Mutational analysis of a minibinder against an insect globin domain

A phenylalanine, set among aliphatic side chains and bordered by glutamates and lysines, marks a largely helical site on the target, a globin domain-containing protein from Endopterygota. All structures and binding outcomes here are computed, not measured.

Target sequence: MGCKLSQLASSEFHSDPFHRPPPPSDPRSPLTTKQQYCMLASWKGIFRQIEKTGIILFVKLFEENEELLHLFEKFRELRTKEAIVSSAELAEHATQVMHTLDEGIKGLADMDSFFAYVRHVGGTHRQVPGFKAENFLKIEQPFLEAAKTTLGDRYTPNIENIYKLTIRFILENLVKGYEDGGNENEIQKQM

Starting binder, 65 residues: MSREERIRRIEATLAYMAAILPRLEALIRESPEGSEESRDLRRYRREFRAFMASYLARALEELEQ

Predicted structure:
């Protein structure tokens, strides 16, 4: 059960007669301060097994969203026309997706940095032929399944709720970055 | 898109999916025997293989149209 949230609540009774309420979280964050602590602690388990989680994510993503296979293969073809995809290359790609999520999750501790990073990543996807904003939203269920498998018994209903709030918020802001990236003022040197 | 380009695209997509399988097999080998994790991973492998077979069948049907 090991969520730090319950431990923080317990400390109110026995060790501090002058207990203050926990400080409010940033109101723009989808998580309370206690939930954010719990998320970051739990996330260490995912990060230690980031390739495993990424592979499971890709399995579920493609199985549930076959059309994304064409996007990934087309994007790969644009980068290299001769290479047959190797298992190592695929694992690296899945791990890169997981690192983007990791940056978003860690960024919840500083919401200005979170919005800047996540919305920028969203915007860069306008350069991917055939990519649509709603493609980001397809990640939610595969991600939750991958997290559940990786964490095992530590994936309690409370942890599941925290992960749902977190991934939905990240994906919504990726979408917003994508939609805003059509702005002429966006600085993109890659084209 | 020419028929040849469509065939090449189908083959590349299948190769991309097939590259997942060795990683999934390694994860299964590393998982604790008899664990829920091991059962989940084996289910994912079974379902993904079925998905690949279904994709191939549909892709071949579309190619004939």
């Amino acid at each position: 059960m090991g969520c730090k949230l319950s431990q923080l609540a317990s400390s109110e009774f026995h060790s501090d007669p002058f207990h203050r309420p926990p400080p409010p979280s940033d109101p723009r964050s989808p998580l309370t301060t206690k939930q954010q602590y719990c998320m970051l602690a739990s996330w260490k388990g995912i990060f230690r097994q980031i390739e495993k989680t990424g592979i499971i994510l890709f399995v579920k993503l493609f199985e549930e969203n076959e059309e994304l296979l064409h996007l990934f293969e087309k994007f790969r073809e644009l980068r290299t026309k001769e290479a047959i995809v190797s298992s190592a290359e695929l694992a690296e790609h899945a791990t890169q997706v997981m690192h983007t999520l990791d940056e978003g999750i860690k960024g919840l501790a500083d919401m200005d940095s979170f919005f800047a990073y996540v919305r920028h990543v969203g915007g860069t996807h306008r350069q991917v032929p055939g990519f649509k904003a709603e493609n980001f939203l397809k990640i939610e269920q595969p991600f939750l399944e991958a997290a559940k498998t990786t964490l095992g018994d530590r994936y309690t209903p409370n942890i599941e709720n925290i992960y749902k709030l977190t991934i939905r918020f990240i994906l919504e802001n990726l979408v917003k970055g994508y939609e805003d990236g059509g702005n002429e003022n966006e600085i993109q040197k890659q084209m | 898109m020419s028929r040849e380009e469509r065939i090449r695209r189908i083959e590349a997509t299948l190769a991309y999916m097939a590259a997942i399988l060795p990683r999934l097999e390694a994860l299964i080998r590393e998982s604790p025997e008899g664990s829920e994790e091991s059962r989940d991973l084996r289910r994912y492998r079974r379902e993904f293989r079925a998905f690949m077979a279904s994709y191939l069948a549909r892709a071949l049907e579309e190619l004939e149209q």

That phenylalanine is target Phe62, and two binder helices lie against the surface around it. Every mutation is in the binder, and each variant is built on and compared with the current lead, initially the starting design.

(1) p.Ala15Leu and p.Glu47Lys replace an alanine that grazes target Val85 and a glutamate that pairs with target Lys60 near Glu63. If the binder takes on both, its engagement will likely be severely impaired. No reliable complex emerges. Placing a positive charge beside target Lys60 may contribute, but the mutations are not tested separately.

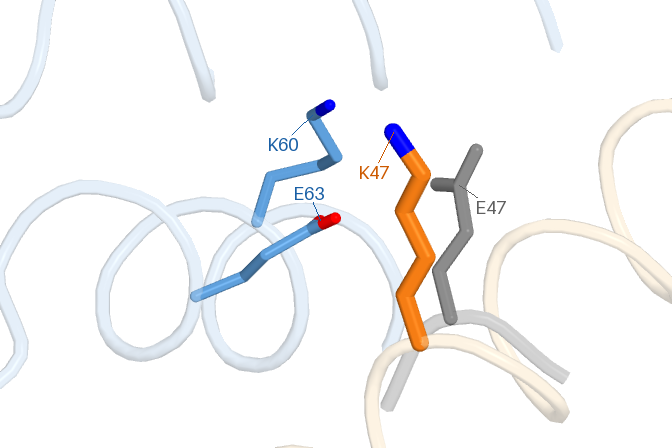
Binder p.Glu47Lys, with the old side chain gray, the new one orange, and target Lys60 and Glu63 blue. Each close-up shows one of several predicted models, with close polar atoms joined by dashes; some don't hold up in repeat predictions, and the text doesn't count them.

(2) p.Thr13Ala trims a side chain resting on target Leu69. For this variant, we would expect stronger binding, and it becomes the current lead. Alanine keeps the contact, although binder Phe51 loses its own with Leu69. Alanine's greater helix propensity, or removal of a hydroxyl beside a hydrophobic residue, may explain the gain.

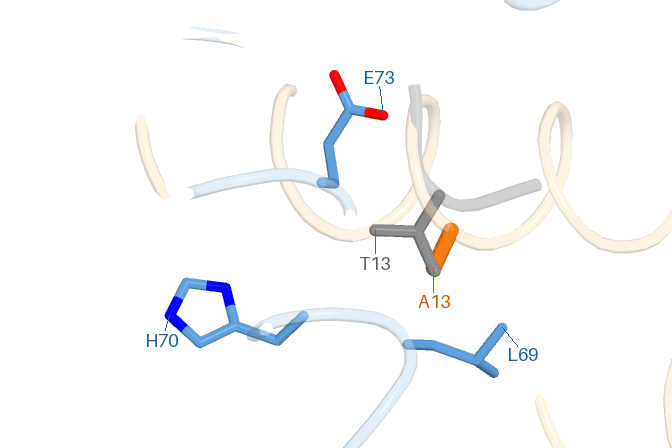
p.Thr13Ala with target Leu69, His70 and Glu73.

(3) p.Leu27Tyr and p.Tyr44Ile come together. Leu27 lies against target Lys52 and Ile55; Tyr44 contacts target Ile56 and Lys60 and hydrogen-bonds to Glu145 and Thr149. There is reason to expect that the pair strengthens binding, and both are carried forward. Tyr27 keeps the leucine's partners and adds packing and a hydrogen bond with target Glu51, while Ile44 retains only target Ile56. Either could supply the gain, but the old tyrosine's hydrogen bonds appear dispensable.

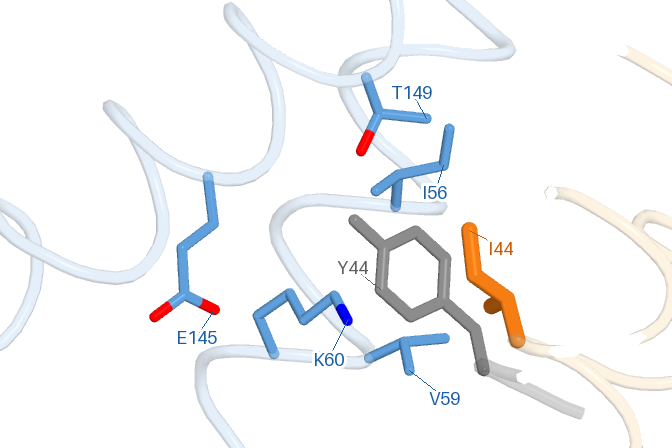
p.Tyr44Ile with target Ile56, Val59, Lys60, Glu145 and Thr149.

(4) p.Glu37Asp and p.Tyr55Ala shorten the salt-bridge partner of target Lys52 and remove a ring lying on target Glu66. Where both are made, predicted affinity falls steeply, and the current lead stands. The binder cannot be placed with confidence, so no contacts are available to explain the loss.

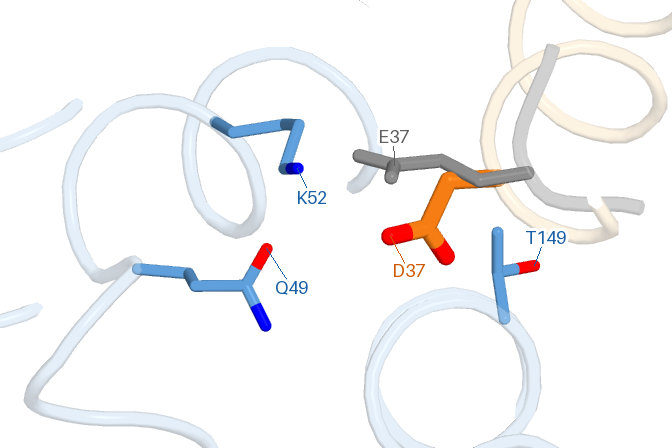
p.Glu37Asp, overlaid on the earlier design's pose, with target Gln49, Lys52 and Thr149.

(5) p.Ala19Arg enlarges a residue that sits against target Val85 and Leu90 and makes a backbone hydrogen bond with Ser87. Compared with the current lead, it is predicted to reduce affinity greatly and is dropped. Arginine forms a salt bridge with target Glu89 in place of those contacts, and binder Ala13, Tyr16 and Pro22 also lose packing. Close approach here probably requires a small side chain.

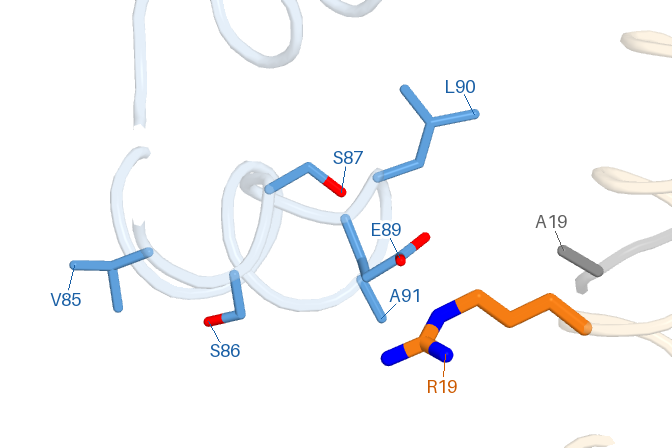
p.Ala19Arg with target Val85, Ser87, Glu89 and Leu90.

(6) p.Tyr27Arg replaces the ring that covers target Glu51, Lys52 and Ile55 and hydrogen-bonds to Glu51. If the binder takes on this mutation, its engagement will likely be much impaired, so tyrosine stays. Arginine pairs with target Glu51 and still meets Lys52, but leaves Ile55. A salt bridge seems a poor substitute for that hydrophobic contact.

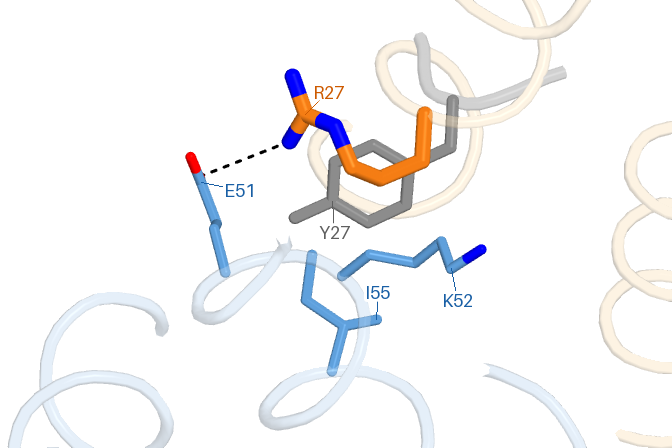
p.Tyr27Arg with target Glu51, Lys52 and Ile55.

(7) p.Phe51Ala removes a ring seated against target Phe62, Glu63 and Glu66. We would expect binding far weaker than that of the current lead, which is retained. Alanine reaches only target Glu63, and binder Ala19, Pro22 and Arg23, on the other helix, also lose contacts. The ring may therefore help position the whole binder.

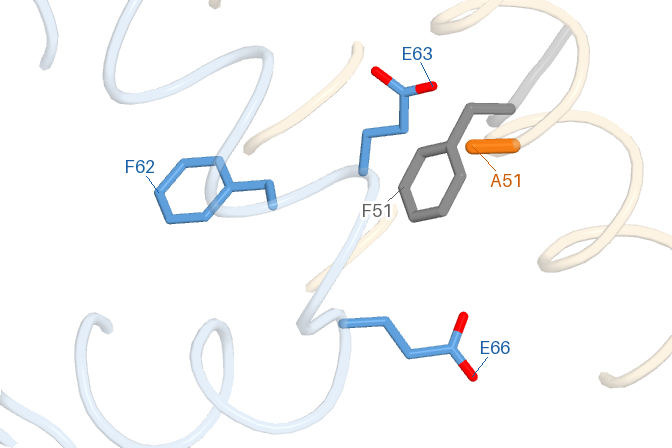
p.Phe51Ala with target Phe62, Glu63 and Glu66.

(8) p.Phe48Met exchanges the ring touching target Val59 and Glu63 for a flexible chain. There is reason to expect much weaker binding, and the mutation is set aside. Methionine holds target Val59 alone, while binder Tyr16 loses target Phe62 and binder Met17 loses target Leu69. Hydrophobicity without the ring's shape appears insufficient.

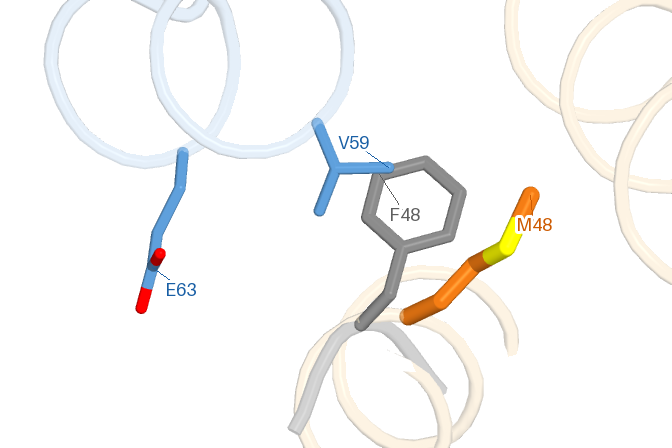
p.Phe48Met with target Val59 and Glu63.

(9) p.Phe48His and p.Arg58Phe alter the same ring and an arginine paired with target Glu66. Where both are made, modelled affinity drops sharply, and neither is kept. His48 only brushes target Val59, and Phe58 finds no stable partner. A smaller, polar ring plausibly fits position 48 poorly, although the lost salt bridge may also matter.

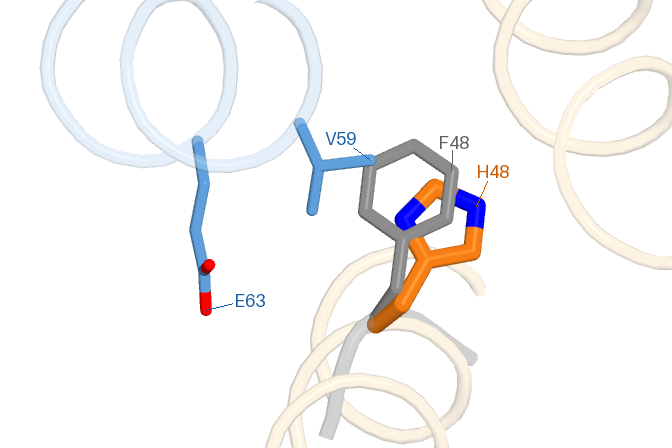
p.Phe48His with target Val59 and Glu63.

(10) p.Tyr16Ile and p.Pro22Ser both lie in the first helix. Tyr16 contacts target Phe62, Phe72, Val85 and Leu90 and hydrogen-bonds to His93; Pro22 rests on target Ser87. The pair is predicted to enhance affinity and joins the current lead. Ile16 settles against target Leu69 and Phe72, while Ser22 scarcely reaches target Ser87. These sparser contacts do not explain the gain. Removing a helical proline could help, but its effect is not isolated.

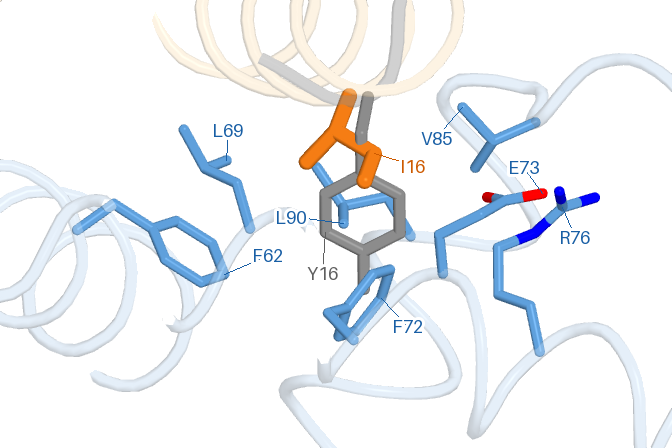
p.Tyr16Ile with target Phe62, Leu69, Phe72, Val85 and Leu90.

(11) p.Ile16Lys puts a charge where isoleucine meets target Leu69 and Phe72. If the binder takes it on, engagement will likely be greatly impaired, so isoleucine remains. Lysine hydrogen-bonds to the backbone of target Leu69 and pairs with Glu73, but also approaches the positively charged target Arg76. Lost hydrophobic packing, perhaps with some repulsion, probably outweighs the polar gains.

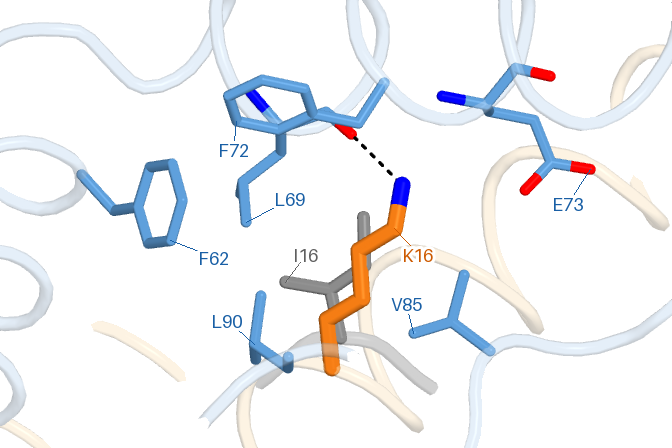
p.Ile16Lys with target Phe62, Leu69, Phe72 and Glu73.

(12) p.Ile20Leu and p.Tyr27Leu change an isoleucine touching target Phe62 and Leu90 and the tyrosine over target Glu51, Lys52 and Ile55. We would expect binding on par with the current lead, which stays in place. Leu20 additionally reaches target Ile55, Phe58 and Val59, whereas Leu27 gives up target Glu51. The effects may cancel, or both may be small.

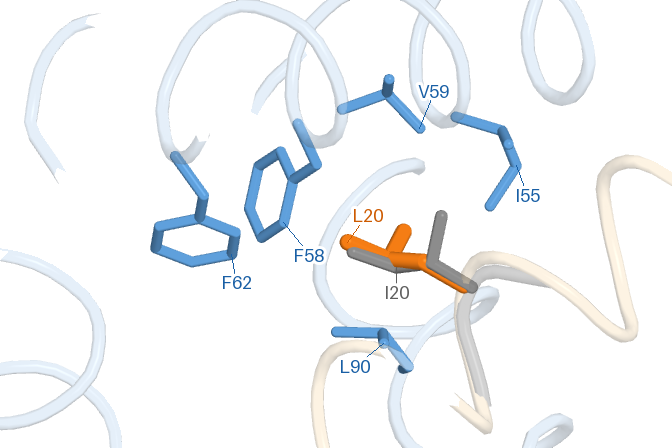
p.Ile20Leu with target Ile55, Phe58, Val59, Phe62 and Leu90.

(13) p.Met17Ile introduces a branched side chain where methionine meets target Leu69. There is reason to expect neither stronger nor weaker binding, and it is not adopted. Isoleucine keeps the same partner, suggesting that either nonpolar shape serves.

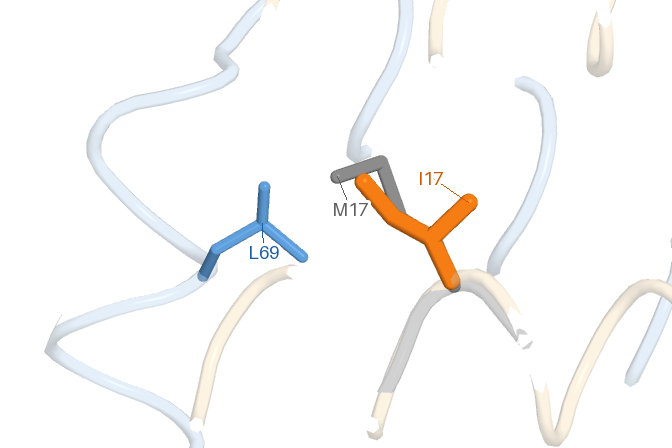
p.Met17Ile with target Leu69.

(14) p.Ile16Met and p.Tyr27Phe replace the isoleucine on target Leu69 and Phe72 and remove the hydroxyl from the tyrosine bonded to target Glu51. Where both are made, predicted affinity is preserved, and the current lead is unchanged. Met16 adds target Phe62 and Glu73; Phe27 keeps the ring's packing without the hydrogen bond. That bond seems inessential, unless methionine compensates for it.

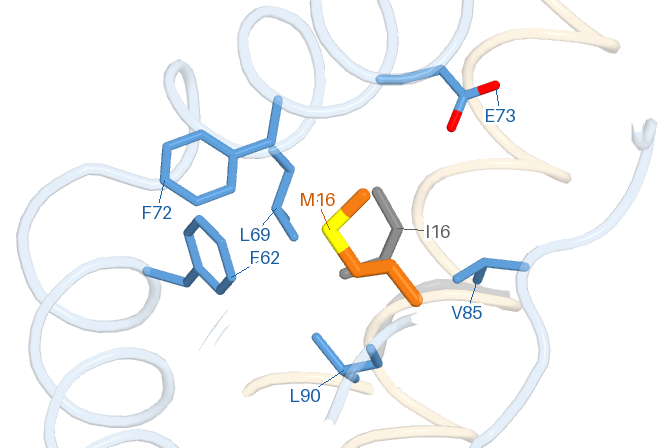
p.Ile16Met with target Phe62, Leu69, Phe72 and Glu73.

(15) p.Ser22Thr and p.Glu37Tyr alter a serine skimming target Ser87 and the glutamate paired with target Lys52. The combination is predicted to preserve affinity and is not carried forward. Thr22 now rests on target Ser87, and Tyr37 on target Thr149. Binder Glu30 takes over the salt bridge to Lys52, which may cushion the change.

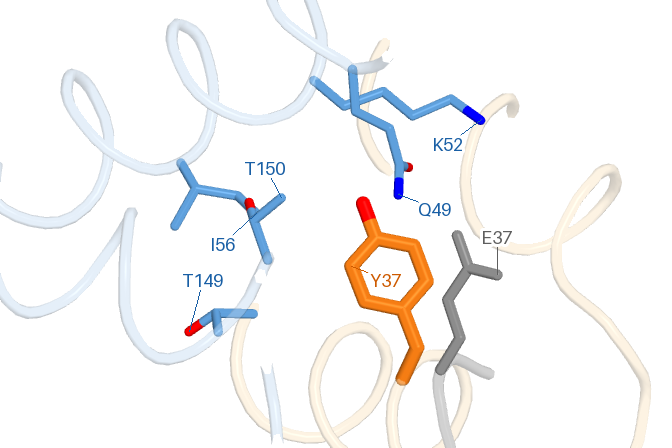
p.Glu37Tyr with target Gln49, Lys52, Ile56 and Thr149.

(16) p.Glu37Asp and p.Arg58Met change the salt-bridge partners of target Lys52 and Glu66, respectively. If the binder takes on both, its engagement will likely be preserved; the current lead stands. Asp37 maintains its bridge, while Met58 hardly meets Glu66, so the arginine's bridge appears optional. This points toward p.Tyr55Ala as the problem in variant 4, although that variant has a different background.

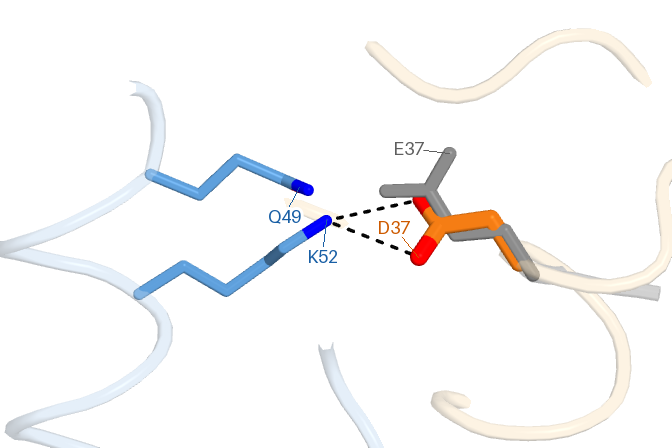
p.Glu37Asp with target Gln49 and Lys52.

(17) p.Ile16Lys and p.Tyr55Phe replace the isoleucine against target Leu69 and Phe72 and a tyrosine now only glancing off target Glu66, Leu69 and His70. We would expect far weaker binding, and both are discarded. Lys16 lies along target Leu69, Phe72 and Leu90 and bonds to the Leu69 backbone; Phe55 remains peripheral. Since lysine alone is costly in variant 11, its charge in nonpolar surroundings is the likely cause.

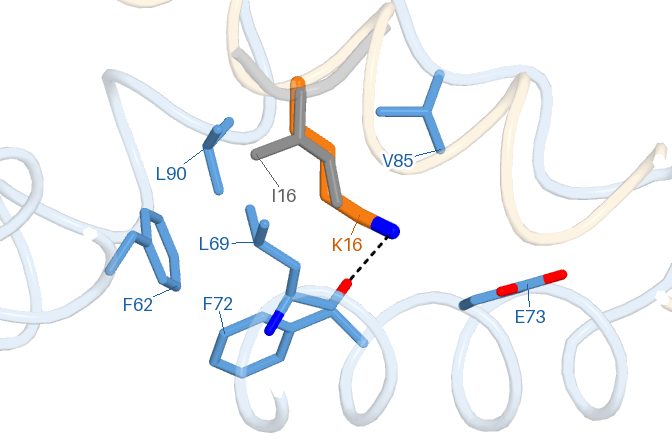
p.Ile16Lys with target Leu69, Phe72, Glu73 and Leu90.

(18) p.Leu24Asp and p.Glu37Trp replace a leucine on target Ile55 and the glutamate bridging to target Lys52. There is reason to expect that they weaken binding severely, and neither is retained. No dependable bound arrangement is found. An acid facing target Ile55 is a plausible cause, but the bulky tryptophan cannot be excluded.

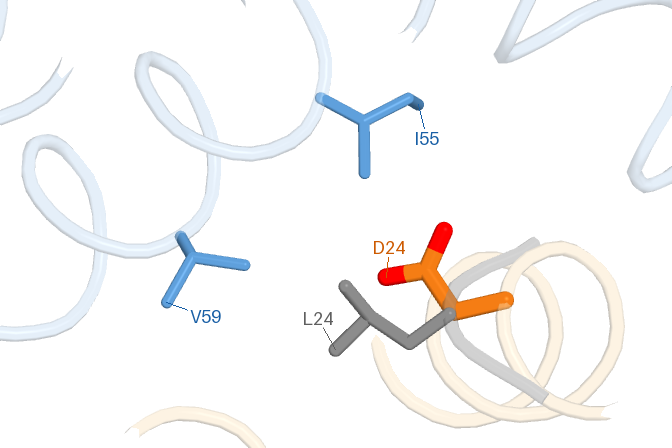
p.Leu24Asp, overlaid on the earlier design's pose, with target Ile55 and Val59.

The best design overall is variant 10, which carries p.Thr13Ala, p.Tyr16Ile, p.Pro22Ser, p.Leu27Tyr and p.Tyr44Ile. Its interface is confidently modelled, and its predicted binding is far better than that of the starting design.

Final binder: MSREERIRRIEAALAIMAAILSRLEAYIRESPEGSEESRDLRRIRREFRAFMASYLARALEELEQ

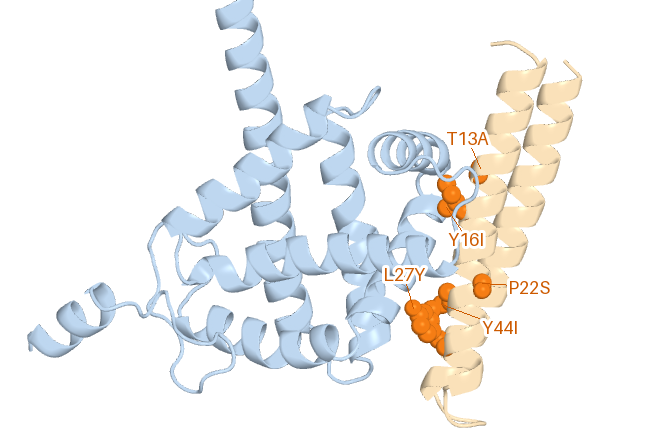
The final complex, with the target pale blue, the binder pale orange and side chains that differ from the start as orange spheres.

The predictions favor a binder that covers the target's nonpolar surface from Ile55 and Val59 through Phe62 to Leu69, Phe72 and Leu90. On the binder's second helix, they favor phenylalanine at 48 and 51. On the first, they favor alanine at 13 and 19 and hydrophobic side chains elsewhere, with some latitude, mostly seen in paired mutations: isoleucine or methionine at 16 and 17, isoleucine or leucine at 20, and tyrosine, phenylalanine or leucine at 27. Binder Ser22 and Ile44 belong to favored pairs, without individual credit.

The salt bridges from binder positions 37 and 58 appear adjustable, whereas Leu24, Glu47 and the ring at 55 are prudent to keep, on the evidence of double mutants only. The predictions most clearly disfavor replacing either phenylalanine with a smaller or more flexible side chain, and placing a long, positively charged residue at 16, 19 or 27, even where it gains a salt bridge.